Editing a nanobody against a bacterial plasmid stabilization system protein

An arginine on one of the target's helices held the starting nanobody's CDR3 through salt bridges, packing and a backbone hydrogen bond. The target was a bacterial plasmid stabilization system protein. Every structure and binding outcome here was computed, and nothing was measured.

Target sequence: MVIKYKPKFERELKTIFDFIAKDSLSRAREFRNELIAKIERTAQTPLICRKSINFDDESIRDLIFKSYVIPYAIENGAIYVLGIYKANEWQA

Starting nanobody: QVQLQESGGGLVQPGGSLRLSCSASGSSILVLAYGWYRQALGKQRELVANILVSGTTKYIDSVKGRFTISRDNAKNMVYLQMNSLKPEDTAVYFCNADTLYPRSDDDGNDYWGQGTQVTVSS

Structure prediction before any mutation:
């Protein structure tokens, strides 16, 4: 599937990258690489669509990566990556 | 895509100063960090300094107090002010950018400039 990254995801990933990179640029690079690879693998998984029980959009799902949650939507053969946040800091 | 172009290299006497500039074009909003690296003849490329989006800077020990990395977000420019230059600073200097998305055609390699020569000769 085609992957489309929303501006909110981009801003949130920048913040997370910067936080990790203050301690270790190498670990921040690894985090970014592993995250993007997992998103790309998710887009290549056999089509499994289920309605999110908590969203107006029936195609929204959560990808879990380490302690982070990445909400994404599936529409018209594309995956829209909506954001990234730490699991204990989610705000609806 | 991000394209990087270095300038400001040249020949300088020991104790002299140079200011390197790196112009970033393309999708600069995707940049997470900039860095300056250098490669002396016959040696491996080494990190010199980096600057994060937050403005946090880091330097290798051999340049601390002499070199200053900075950025101008409005102009999409990164600078390396090099003071008190020594013959051992002679190298090709490269600008580097870490971006949100690794380059897919290069095994996740980030973007690099073409390099600018700095020569410090007695």
């Amino acid at each position: 599937m085609v992957i489309k990254y929303k501006p909110k995801f981009e801003r949130e990933l920048k913040t997370i990258f910067d936080f990790i990179a203050k301690d270790s640029l190498s670990r921040a690079r690894e985090f970014r690489n592993e995250l993007i690879a997992k998103i790309e693998r998710t887009a290549q998984t056999p089509l499994i669509c289920r309605k999110s029980i908590n969203f107006d959009d029936e195609s929204i799902r959560d990808l879990i990566f380490k302690s982070y949650v990445i909400p994404y939507a599936i529409e018209n053969g594309a995956i829209y990556v909506l954001g990234i946040y730490k699991a204990n800091e989610w705000q609806a | 895509q991000v394209q990087l172009q270095e300038s400001g290299g040249g020949l300088v006497q020991p104790g002299g100063s140079l200011r390197l500039s790196c112009s970033a074009s393309g999708s600069s909003i995707l940049v997470l960090a900039y860095g300056w690296y250098r490669q002396a003849l016959g040696k491996q490329r080494e990190l010199v300094a980096n600057i994060l989006v937050s403005g946090t800077t880091k330097y290798i020990d051999s340049v601390k107090g002499r070199f200053t990395i900075s950025r101008d977000n409005a102009k999409n420019m990164v600078y390396l002010q090099m003071n008190s230059l020594k013959p051992e600073d002679t190298a090709v200097y490269f600008c580097n950018a870490d971006t949100l998305y690794p380059r897919s055609d290069d095994d996740g390699n980030d973007y690099w400039g073409q390099g600018t020569q700095v020569t410090v000769s007695s």

Residues are numbered sequentially along each chain, not by an antibody scheme. That arginine was target R32, and the site around it was mostly helical, mixing charged residues with hydrophobic ones. Each mutant was made from the best design so far and compared with it. All edits are to the binder.

The first mutant carried V53R and K58Y in CDR2, and its predicted effect was strongly negative. V53 had only grazed target D18, while K58 had hydrogen-bonded to the backbone of target K22. No reliable pose emerged. Losing the lysine's bond or placing arginine near the target's lysines could each have contributed.

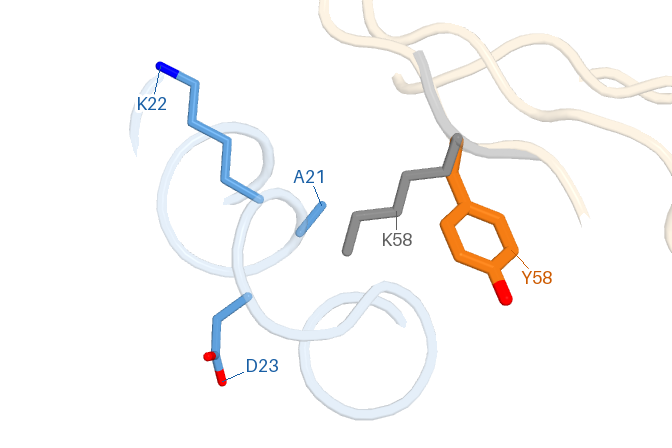
K58Y laid onto the earlier pose near target A21, K22 and D23, with the old side chain gray, the new one orange and target residues blue. The close-ups each come from a single predicted structure, whose polar contacts are dashed; a bond that most other predictions lack is treated as absent in the text.

S54T in CDR2 with Y101E in CDR3 was far inferior by the score. S54 had hydrogen-bonded to target D18 through both backbone and side chain, and Y101 had packed on target Y5 and E10 and hydrogen-bonded to the latter. The mutant could not be placed confidently, but trading that ring for an acid beside E10 may have caused repulsion.

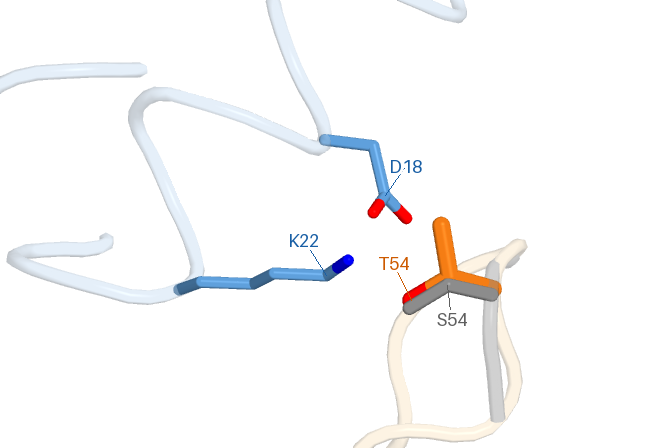
S54T laid onto the earlier pose near target D18 and K22.

With V31E in CDR1 and L100Y in CDR3, computed binding went down. V31 had brushed target K14, and L100 had rested on target E10 and L13. Both edits added polarity, but the uncertain pose left the cause open.

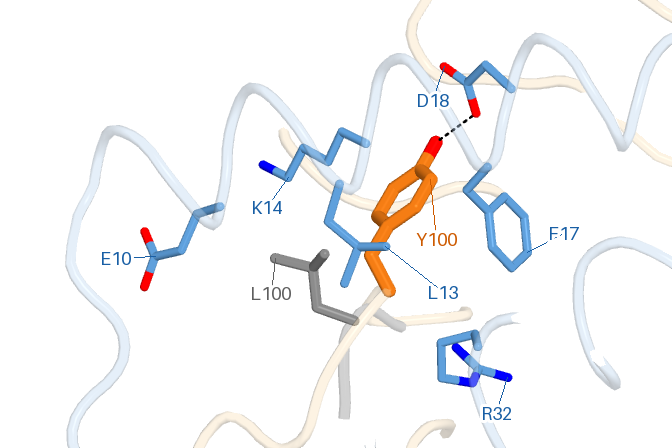
L100Y among target E10, L13, K14, F17, D18 and R32.

L32D, S54R and P102R, one in each CDR, were predicted to weaken binding greatly. Binder L32 had packed on target K14 and F17, S54 had bonded to target D18, and P102 had lain against target R32 and I36. No dependable pose was found. Putting charges on two nonpolar contacts was a plausible cause.

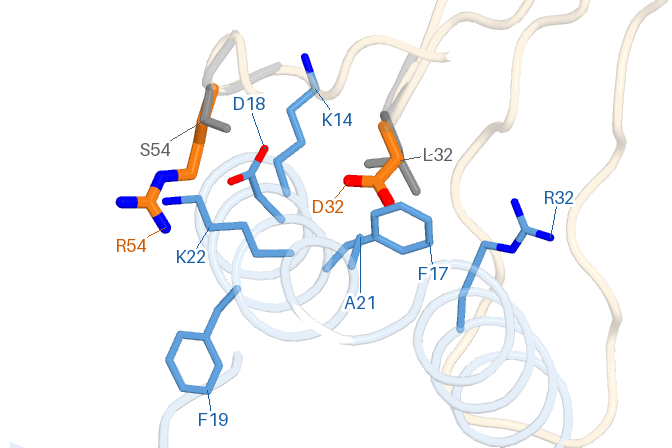
S54R and L32D laid onto the earlier pose near target K14, F17, D18 and K22.

The CDR3 pair D98E and T99Q had a negative predicted effect. D98 had formed salt bridges with target R29 and R32, and the backbone of T99 had bonded to that same R32. Glutamate kept the charge but added length, which may have suited the arginines less well, though the pose was too uncertain to tell.

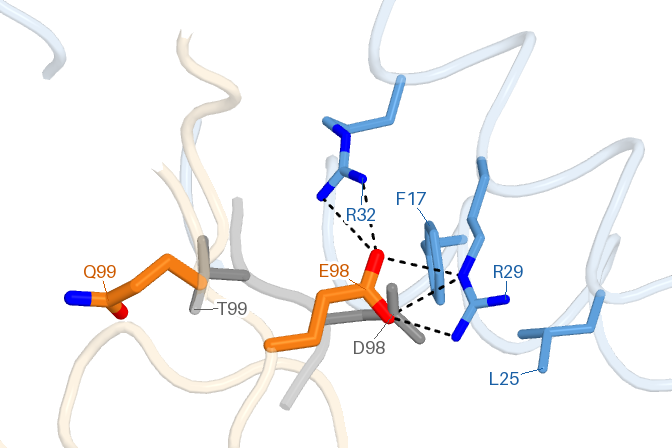
D98E and T99Q near target F17, L25, R29 and R32.

When L30I in CDR1 was combined with L100F in CDR3, the modelled interface improved. L100 had covered only target E10 and L13, whereas F100 reached target Y5, F9, L13, R32, L35 and I36. The ring appeared to fill a largely hydrophobic pocket between the helices. I30 settled on target E10 and K14, which leucine had hardly touched, and binder L32 and V53 gained packing too. Hydrogen bonds from binder I29 to target K14 and from Y101 to target E10 were lost, yet the pair was carried forward.

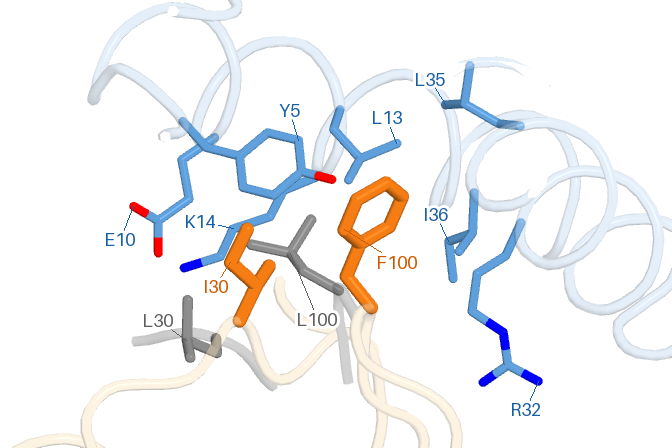
L100F and L30I among target Y5, E10, L13, K14, R32, L35 and I36.

V53D in CDR2 and Q at the end of CDR3, from the edit D110Q, were predicted to strengthen binding. D53 kept the valine's packing on target K14 and added a salt bridge to it, the likeliest source of the gain. D110 had by then drifted from its starting salt bridge with target R32, and glutamine only skimmed target R29 and R32. Both edits were kept.

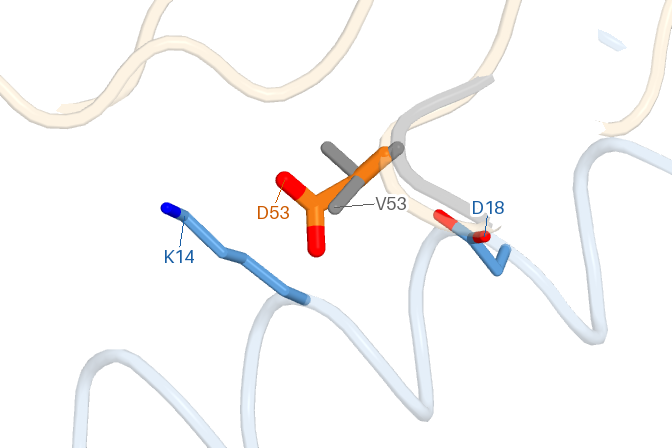
V53D beside target K14 and D18.

Computed binding went up with L52V in CDR2 plus T99V and P102A in CDR3. V52 stayed on target D18 but gave up target A21, and V99 retained the backbone bond to target R32. Position 102 had no lasting contact before or after. Binder N50 gained packing on target L25, while T56 left target K22. These small shifts did not explain the result, but this mutant became the best design so far.

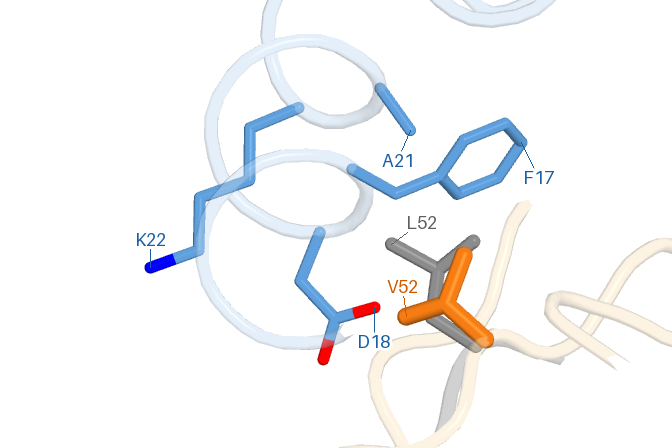
L52V near target F17, D18, A21 and K22.

K58H in CDR2 with Q110Y in CDR3 was inferior by the score. K58 had bonded to the backbone of target A21 and K22 and packed on K22. The shorter histidine kept only the A21 bond, packing instead on target A21 and L25. Y110 found no stable partner where glutamine had grazed target R29. Binder V99 and N109 also lost their backbone bonds to target R32, so both loops seemed to have loosened.

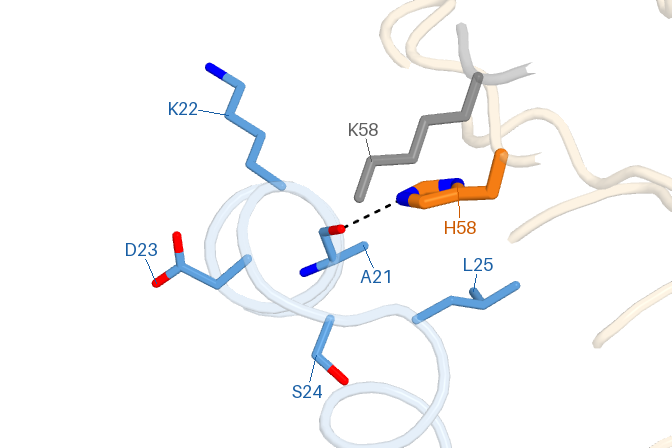
K58H beside target A21, K22, D23, S24 and L25.

V31E in CDR1 and D53G in CDR2 made the modelled interface deteriorate sharply, leaving no trustworthy pose. Glycine removed the side chain that had packed on and salt-bridged to target K14. V31 had barely met that lysine, but V31E had now appeared in two losing mutants, so the loss could not be assigned to D53G alone.

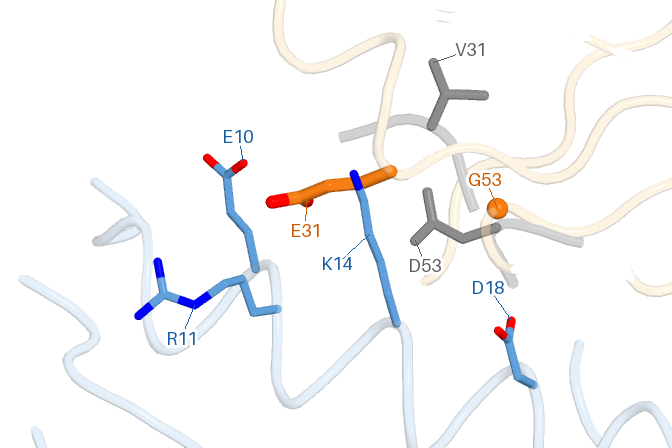
D53G and V31E laid onto the earlier pose near target E10, R11, K14 and D18.

For S54I in CDR2 with V99F in CDR3, the predicted effect was strongly negative. Isoleucine has no hydroxyl, and both of the serine's bonds to target D18 disappeared. F99 kept the backbone bond to target R32, but its ring added no contact. Despite some new packing elsewhere, framework Y37 lost its hydrogen bond to target R29, and I30 and L32 of the binder slipped off target Y5 and L13, respectively.

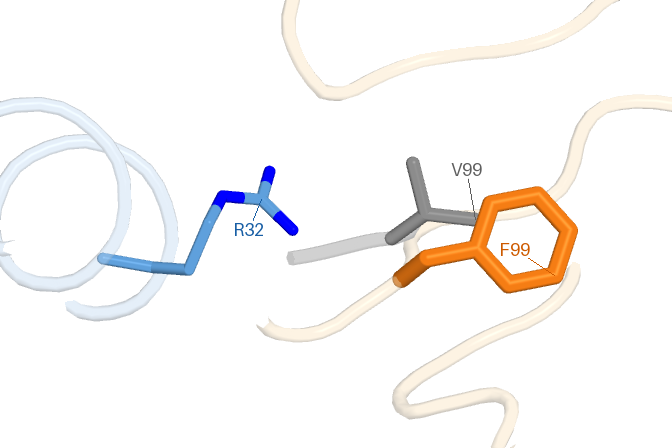
V99F next to target R32.

The CDR1 edits I30S and L32I sent computed binding far down. I30 had been lying on target Y5, F9 and E10, and binder L32 on target L13, K14, F17 and R32. The pose was unreliable. Serine probably offered too little nonpolar surface, and isoleucine's branching near the backbone may have fitted less well than leucine's shape.

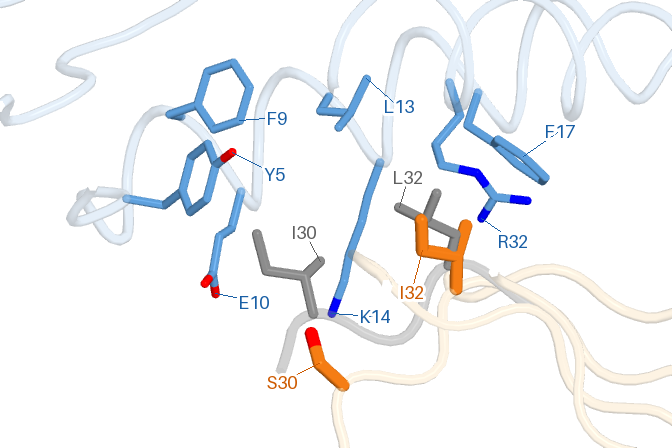
L32I and I30S near target Y5, F9, E10, L13, K14, F17 and R32.

I30N and L32W in CDR1, together with F100L in CDR3, were far inferior by the score. These edits made one hydrophobic contact polar, enlarged another and removed the ring from the pocket, where it had also been touching target I39. With no confident placement, their separate effects remained unknown.

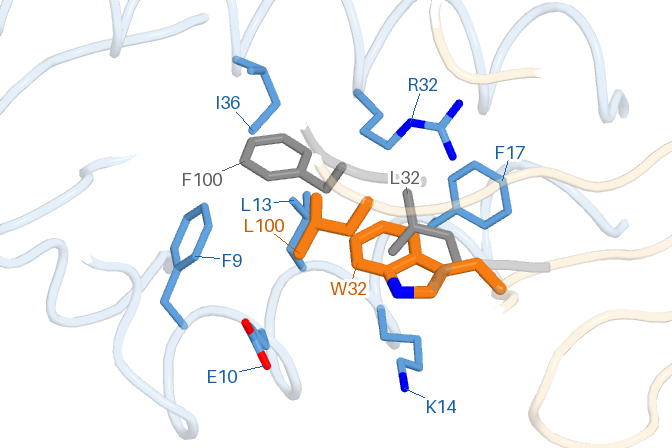
F100L and L32W near target F9, L13, K14, F17, R32 and I36.

D53E in CDR2 and G108E in CDR3 were predicted to weaken binding. E53 preserved the packing and salt bridge with target K14. It no longer sat close to the like charge of target D18, but it lost the aspartate's backbone bond to that residue. E108 gained a backbone bond to target R32, which glycine had only brushed. The contacts gave no clear reason for the decline.

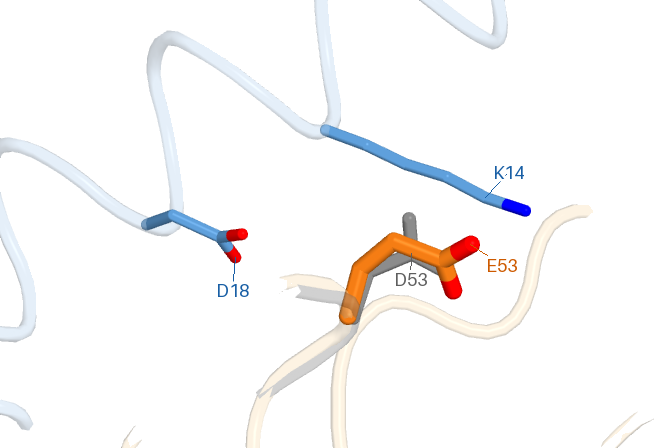
D53E beside target K14 and D18.

With L32G in CDR1 and F100I and N109L in CDR3, the modelled interface deteriorated badly. Glycine reduced the leucine's broad packing to a faint touch on target F17. I100 lay on target E10, L13, K14 and F17, abandoning most of the pocket. L109 kept the backbone bond to target R32 but lost the asparagine's hydrogen bond to target N33 and its packing on target I36. New CDR2 contacts evidently did not compensate.

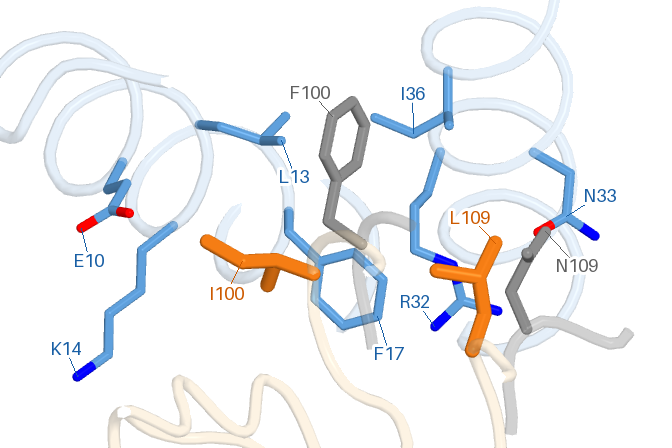
F100I and N109L among target E10, L13, K14, F17, R32, N33 and I36.

I30V in CDR1 with F100W and G108K in CDR3 lowered computed binding. Tryptophan reached the same pocket residues as phenylalanine, but the smaller V30 lost target Y5 and F9, keeping only E10. K108 made no persistent contact and brought a positive charge toward the neighborhood of target R32. Q110 gained a hydrogen bond to target R29, while K58 and N109 lost packing. Tryptophan itself was therefore not shown to be at fault.

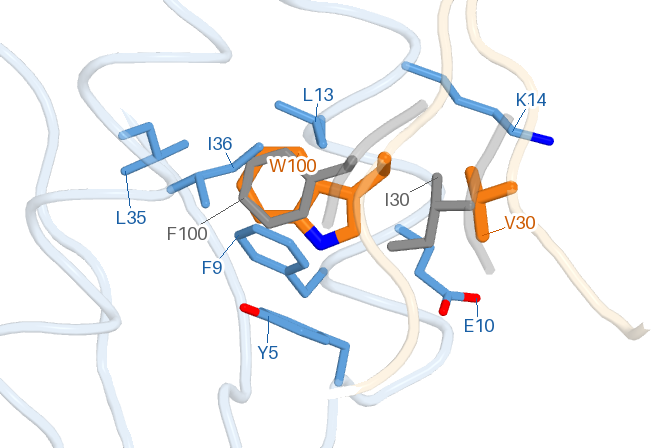
F100W and I30V among target Y5, F9, E10, L13, K14, L35 and I36.

The best design overall carried L30I, L52V, V53D, T99V, L100F, P102A and D110Q. It was far superior to the start by the score, and its interface was predicted with confidence.

Final nanobody: QVQLQESGGGLVQPGGSLRLSCSASGSSIIVLAYGWYRQALGKQRELVANIVDSGTTKYIDSVKGRFTISRDNAKNMVYLQMNSLKPEDTAVYFCNADVFYARSDDDGNQYWGQGTQVTVSS

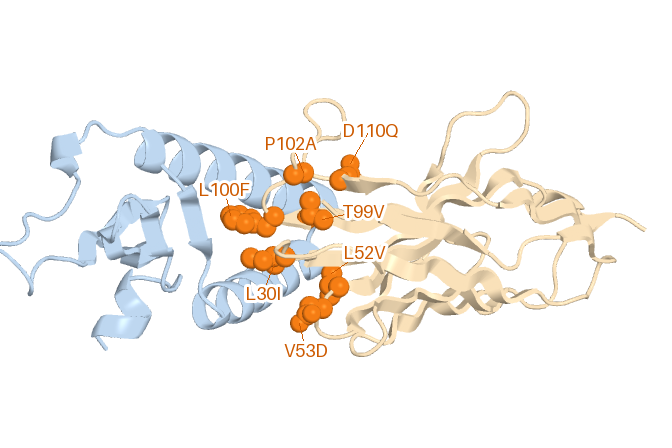
The final complex, with the target pale blue, the binder pale orange and side chains that differ from the start as orange spheres.

Against this target, the predictions favored a hydrophobic center: phenylalanine at binder position 100, in the pocket formed by target Y5, F9, L13, L35, I36 and I39, supported by isoleucine at 30 and leucine at 32. Around it they favored short polar side chains, with binder D53 pairing with target K14, S54 bonding to target D18, D98 bridging target R29 and R32, and N109 bonding to target N33. Binder K58 reached the backbone of target A21 and K22, Y37 held target R29, and the backbone at 99 and 109 held target R32.

The predictions disfavored mutants that shrank the central side chains, made them polar, lengthened the aspartates, or replaced S54 or K58. Because edits always came in groups, these preferences are inferences from the modelled contacts and not isolated effects.